Q: How does this 83-residue minibinder sit on its target, holo-[acyl-carrier-protein] synthase from Anoxynatronum?

Target: MIIAIGVDIVEISRIQRAMEKSPRFLERILRSSEIKRLMDKGLPVSSAAGYFAAKEAVSKVLGTGIGKIAWHEIEICHDDAGAPGVTLFGSARQIADRKGIDQILVSISHDRCSAIATALGQKMDTRG

Starting design: SDMEEVLEEMEETLEEIEELEEKVNESGKGSSKIKKYLKLVKKEFKKLLKAARRYAKSGDPADEKSMEIIAKHFPKNLRAMAN

Structure prediction before any mutation:
């Protein structure tokens, strides 16, 4: 059962400027696994913006925004087919547990100018 | 109850989606791809919200299953659009 949804849109140029101004910008926002995946793809700014939008959307599912939880407490992972998934750590995991959110599904899209992400928080059936 | 709290959060989320859609349309930012994606998000979320309202009113297990089916396919529909 879906119990929360978050949507966020971010300008790719904003992410590009942030990366240019701060060499450690991606390290502050992304976990090493996420950076490694971006590096394997040639470090596309559109994909980095997608990760940023996804983490913002997940923070909305949790009802906190970023601040009460850290960026690194949210990991956007990918399966063998490239489908994105979400893993939570620390305070983010604890908040999800308190809200009854067992799983967060995420969808990411972008064009030349913007990245958008949707996060869906689900409570799994207690019998299954 | 838990369902009433979920519905309140879903209604607030719909308002946020509509605000994002208005902002995208007014600014001329997003391309037709982002506009189509956001329109699909709104459409799928409205279906889910309608099903959740029905279940909250009826308490019928069939309405709960209908809502779960919509929720299960929502990310798949978004993924198909994102490609």
């Amino acid at each position: 059962m879906i119990i929360a949804i978050g949507v966020d849109i971010v300008e790719i140029s904003r992410i590009q400027r942030a990366m240019e101004k701060s060499p450690r910008f991606l390290e502050r926002i992304l976990r090493s696994s996420e950076i490694k995946r971006l590096m394997d793809k040639g470090l596309p700014v559109s994909s980095a913006a997608g990760y940023f939008a996804a983490k913002e959307a997940v923070s909305k599912v949790l009802g906190t925004g970023i601040g009460k939880i850290a960026w690194h407490e949210i990991e956007i992972c990918h399966d063998d087919a490239g489908a994105p998934g979400v893993t939570l750590f620390g305070s983010a995991r604890q908040i999800a547990d308190r809200k009854g959110i067992d799983q967060i599904l995420v969808s990411i899209s972008h064009d030349r100018c913007s990245a958008i992400a949707t996060a869906l928080g689900q409570k799994m059936d207690t019998r299954g | 109850s838990d369902m009433e709290e979920v519905l309140e959060e879903m209604e607030e989320t719909l308002e946020e989606i509509e605000e994002l859609e208005e902002k995208v349309n007014e600014s001329g930012k997003g391309s037709s791809k982002i506009k189509k994606y956001l329109k699909l998000v709104k459409k799928e979320f409205k279906k889910l919200l309608k099903a959740a309202r029905r279940y909250a009113k009826s308490g019928d297990p069939a309405d709960e299953k209908s809502m779960e089916i919509i929720a299960k396919h929502f990310p798949k529909n978004l993924r198909a659009m994102a490609n």

A: Three helices lie against the target's strands. The first follows target Ile3 to Ile9, the second reaches target Ser107 to Thr118, and the third covers target Leu105 and Leu120. All structures and outcomes here are computed predictions, not experimental measurements. Each step is compared with the parent sequence, meaning the best design so far.

Q: What does I34V do to binding?

A: It leaves predicted binding about unchanged, so the parent sequence stays. The shorter valine loses contact with target Ile116, but still meets target His110, Asp111 and Ser114 and adds a backbone hydrogen bond to that aspartate.

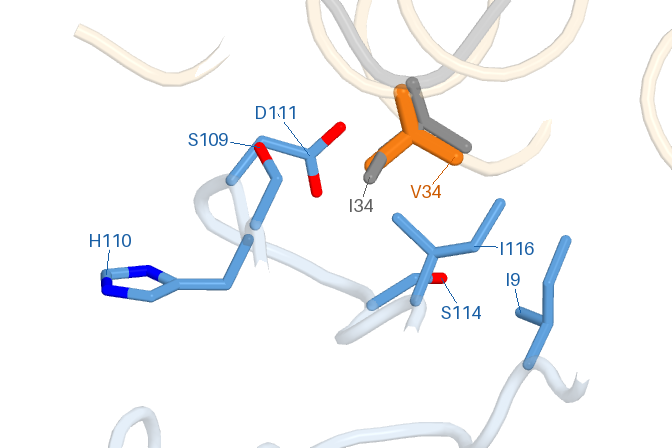
I34V beside target His110, Asp111, Ser114 and Ile116, with the old side chain gray, the new one orange and target residues blue. These views use one predicted model apiece and draw its polar contacts as dashes; the discussion ignores those that don't recur across predictions.

Q: Does E9D+L78W make this a weaker binder?

A: Yes, it is predicted to be weaker. Binder Asp9 loses the salt bridge to target Lys99. Binder Trp78 keeps target Ser107 and Thr118, hydrogen-bonds to the serine and reaches target Leu120. Its bulk may fit poorly, but neither substitution is isolated.

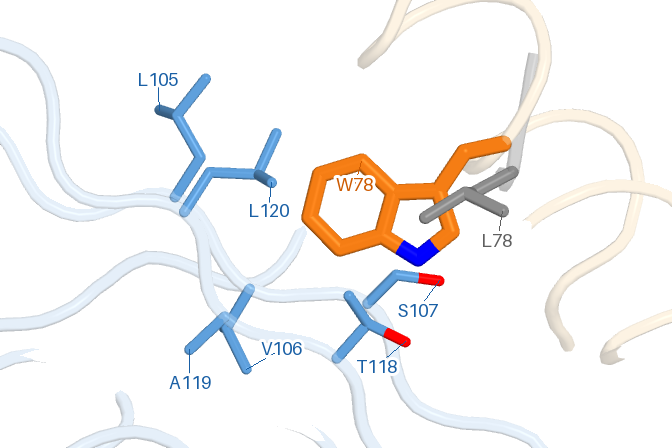
L78W with target Ser107, Thr118 and Leu120.

Q: Does E9R+I34F+A82H bind more tightly than the parent sequence?

A: No, modelled binding is far weaker. The substitutions alter the partner of target Lys99, the side chain against target His110 and Ile116, and an alanine grazing target Ser109. No reliable placement emerges, so contacts cannot identify the cause.

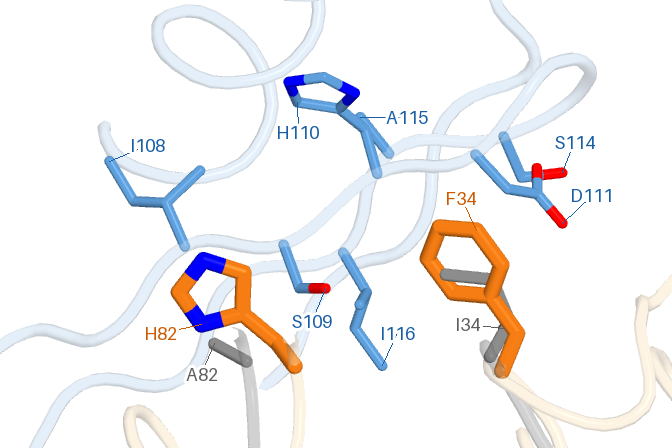
I34F+A82H with target Ser109, His110, Asp111 and Ile116.

Q: How does E9Y+L48A affect affinity?

A: There is no discernible predicted effect, and the pair is not kept. Binder Tyr9 gives up the bridge to target Lys99 and only grazes target Ile3, while binder Ala48 nearly loses target Ile2. Neither original contact seems essential.

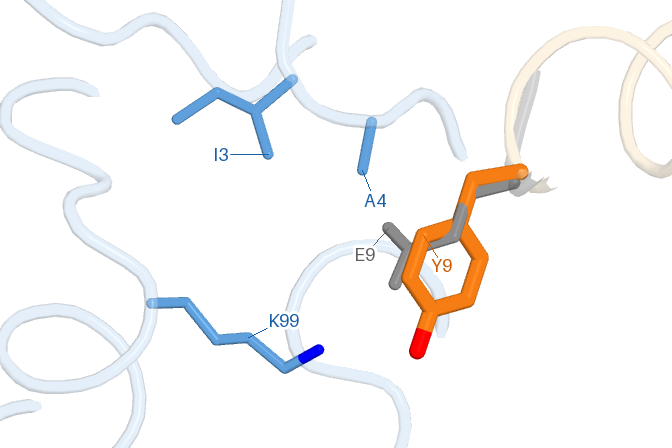
E9Y with target Ile3, Ala4 and Lys99.

Q: Explain what L78S does to binding.

A: It impairs predicted binding. Leucine rests against target Ser107 and Thr118, whereas serine scarcely reaches the former, and binder Pro75 also loses target Leu120. A small polar side chain probably leaves this strand surface poorly covered.

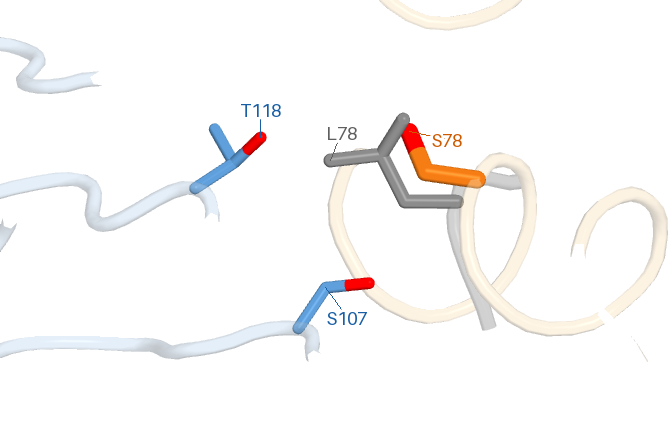
L78S with target Ser107 and Thr118.

Q: Does T13L weaken binding?

A: Yes, computed binding is weaker. Both side chains touch target Ile5, but only threonine has a hydroxyl to hydrogen-bond with its backbone. Losing that bond likely explains the decline.

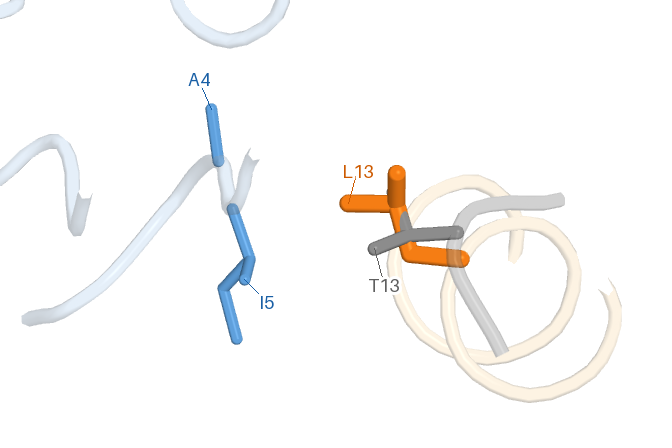
T13L with target Ala4 and Ile5.

Q: Does the Y37F variant bind more tightly?

A: No, it is expected to bind more weakly. The ring still lies against target Ser109 and Ile116, but the hydrogen bonds to target Ser107 and Thr118 vanish, suggesting that the hydroxyl matters. Binder Glu16 also loses its bridge to target Lys60.

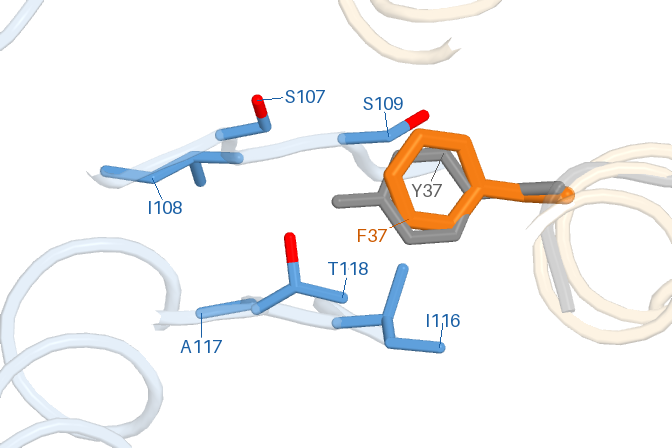
Y37F with target Ser107, Ser109, Ile116 and Thr118.

Q: Evaluate the effect of E16K+E68R on affinity.

A: Predicted affinity decreases. Binder Lys16 replaces a salt bridge to target Lys60 with a like charge that finds no stable partner. Binder Arg68, at a position that only skimmed target Met1, gains a bridge to target Asp125, apparently without compensating.

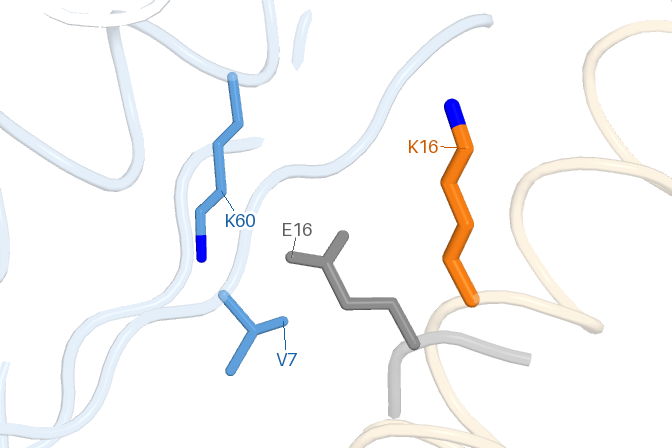
E16K with target Val7 and Lys60.

Q: What does I34A do to binding?

A: It greatly impairs modelled binding, leaving no dependable bound arrangement. Isoleucine nestles among target His110, Asp111, Ser114 and Ile116. Since valine is tolerated, alanine is probably too small to fill that space.

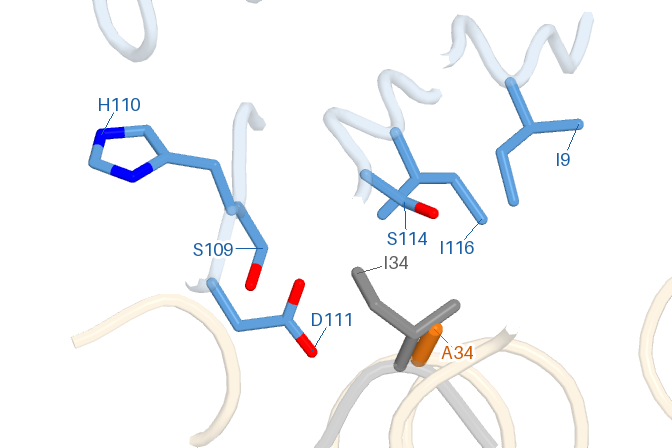
I34A with target His110, Asp111, Ser114 and Ile116.

Q: Does E9N+P75F make the binder weaker?

A: No, it is predicted to be stronger and becomes the parent sequence. Binder Asn9 trades the bridge to target Lys99 for contact with target Ala4 and a hydrogen bond to the backbone of target Ile5. Proline meets target Leu105 and Leu120, while binder Phe75 also covers target Val106, Ser107, Thr118 and Ala119. Either substitution could supply the gain.

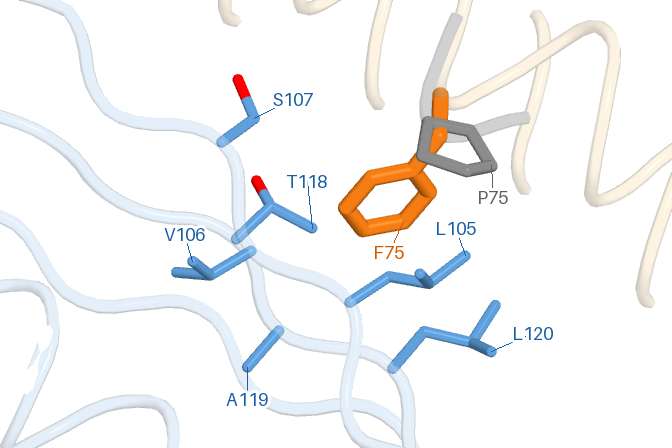
P75F with target Leu105, Val106, Ser107, Thr118 and Leu120.

Q: Does K29M+S31D+E64W bind more tightly than this parent sequence?

A: No, computed binding is weaker. Binder Met29 touches target Glu11 without the former salt bridge, and binder Asp31 replaces a hydrogen bond to target Asp111 with a nearby like charge. These changes may outweigh the fuller contact of binder Trp64 with target Met1 and Asp125.

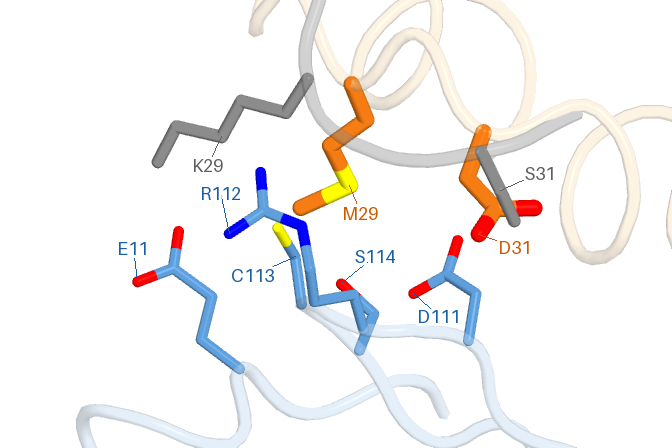
K29M+S31D with target Glu11, Asp111 and Cys113.

Q: How does K29E+S31I affect affinity?

A: Expected affinity is about the same, so the parent sequence stays. The bridge to target Glu11 and the hydrogen bond to target Asp111 go again, but binder Ile31 leans against target Asp111 and Cys113. This hints that charge repulsion contributes to the previous step's decline.

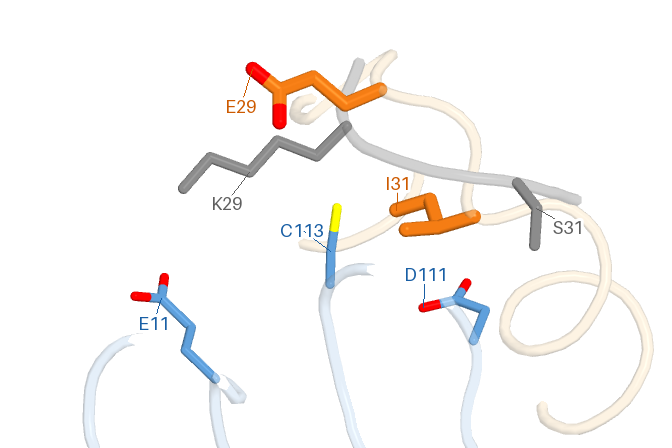
K29E+S31I with target Glu11, Asp111 and Cys113.

Q: Explain what S31Q+E68D+F75M does to binding.

A: It enhances predicted binding, and all three substitutions carry forward. Binder Gln31 exchanges serine's hydrogen bond for contact with target Asp111 and Cys113, and binder Asp68 keeps only the hydrogen bond to the backbone of target Met1. Binder Met75 releases target Thr118 and Ala119, while binder Phe74 gains target Thr118 and Leu120. Flexible methionine may let its neighbour settle, though the credit cannot be assigned.

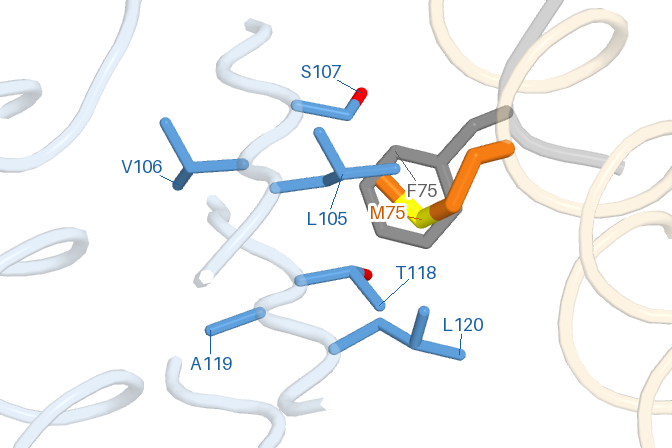
F75M with target Leu105, Ser107, Thr118 and Leu120.

Q: Does L20R+I34M+L78I weaken binding?

A: Yes, modelled binding is weaker. Binder Arg20 keeps target Ile9 and bridges to target Asp8, but approaches the positive target Lys60. Binder Met34 swaps target His110 for Ala115, and binder Ile78 loses target Thr118 and the backbone hydrogen bond to target Ser107. Any of these could contribute.

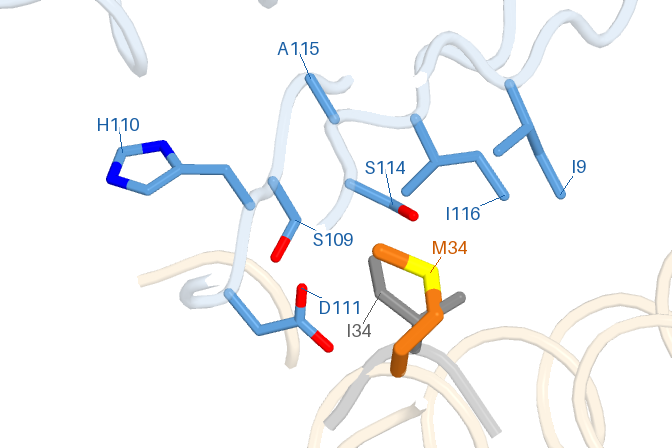
I34M with target His110, Asp111, Ala115 and Ile116.

Q: Does T13W+K29F bind more tightly?

A: No, predicted binding is far weaker. Binder Trp13 spreads over target Ile3 to Ile5 but loses threonine's hydrogen bond, and binder Met3, Val6 and Asn9 lose contacts along that strand. The large ring may displace the first helix, although binder Phe29, newly against target Glu11, could share the blame.

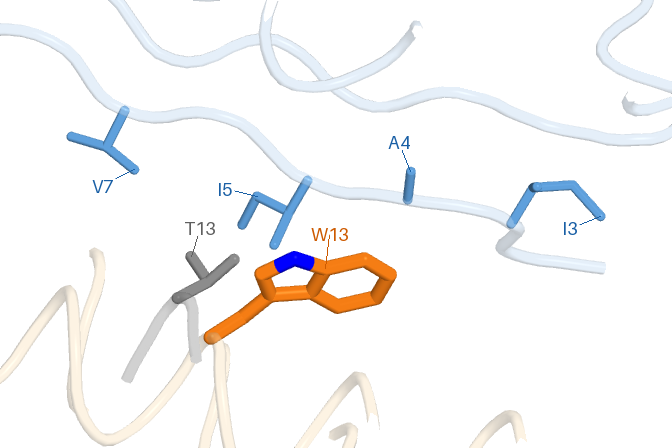
T13W with target Ile3, Ala4 and Ile5.

Q: Evaluate the effect of V41Q on affinity.

A: Computed affinity increases, and this becomes the parent sequence. Valine hardly reaches target Val7 and Thr118, whereas the longer glutamine hydrogen-bonds to that threonine, a plausible source of the gain. Elsewhere, binder Gln31 gains a hydrogen bond to target Ser114, and binder Tyr37 loses its bond to the backbone of target Ser107.

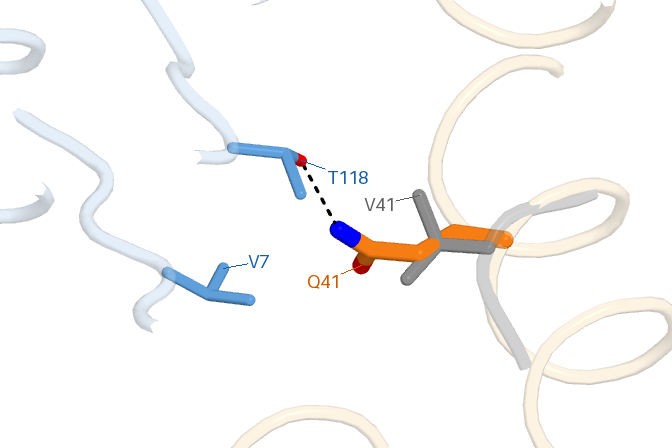
V41Q with target Val7 and Thr118.

Q: What does I34F+A82F do to binding?

A: It greatly impairs predicted binding. Binder Phe34 keeps isoleucine's neighbours but loses the backbone hydrogen bond to target Asp111, while binder Phe82 presses on target Ser109, which alanine only grazes. Binder Gln31 loses its bond to target Ser114, and binder Leu38 leaves target Ile116. Crowding is plausible, but both steps containing I34F also enlarge position 82, so the cause is unresolved.

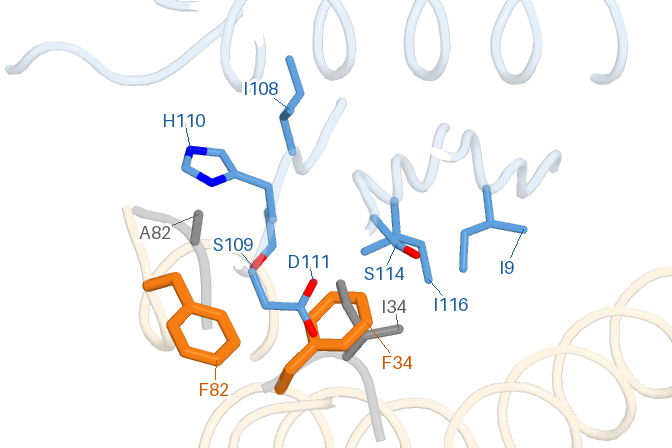
I34F+A82F with target Ser109, Asp111, Ser114 and Ile116.

Q: Which design is best overall?

A: The one carrying E9N+S31Q+V41Q+E68D+P75M, which has a confidently modelled interface and is predicted to bind far better than the start.

Its sequence: SDMEEVLENMEETLEEIEELEEKVNESGKGQSKIKKYLKLQKKEFKKLLKAARRYAKSGDPADEKSMDIIAKHFMKNLRAMAN

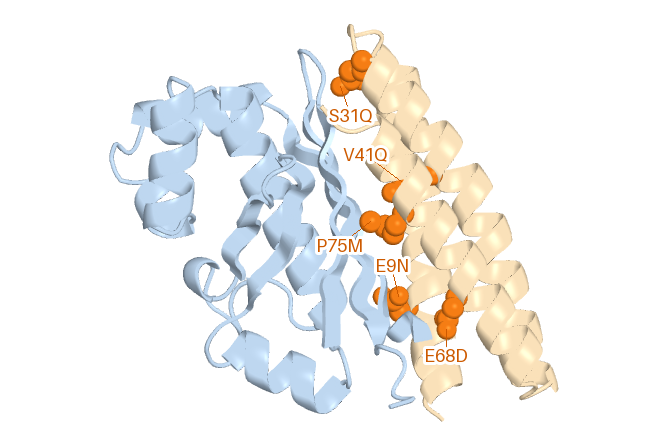
The final complex, with the target pale blue, the binder pale orange and side chains that differ from the start as orange spheres.

Q: What does this target want from a binder?

A: The predictions favor nonpolar coverage of its strands combined with well-placed hydrogen bonds. Single substitutions give the clearest guidance: binder Thr13 bonds to the backbone of target Ile5, binder Tyr37 to target Ser107 and Thr118, and binder Gln41 to that same threonine. Binder position 34 suits a branched aliphatic side chain, isoleucine or valine, and position 78 suits leucine.

With less certainty, because they are tested in combinations, the predictions favor binder Asn9, Gln31, Asp68 and Met75, along with an acidic residue at position 16 facing target Lys60. They disfavor removing the hydroxyl at binder position 13 or 37, or shrinking position 34 to alanine or 78 to serine. Large rings at binder positions 13, 34, 78 and 82, and like charges beside target Lys60 or Asp111, also appear only in designs predicted to bind more weakly.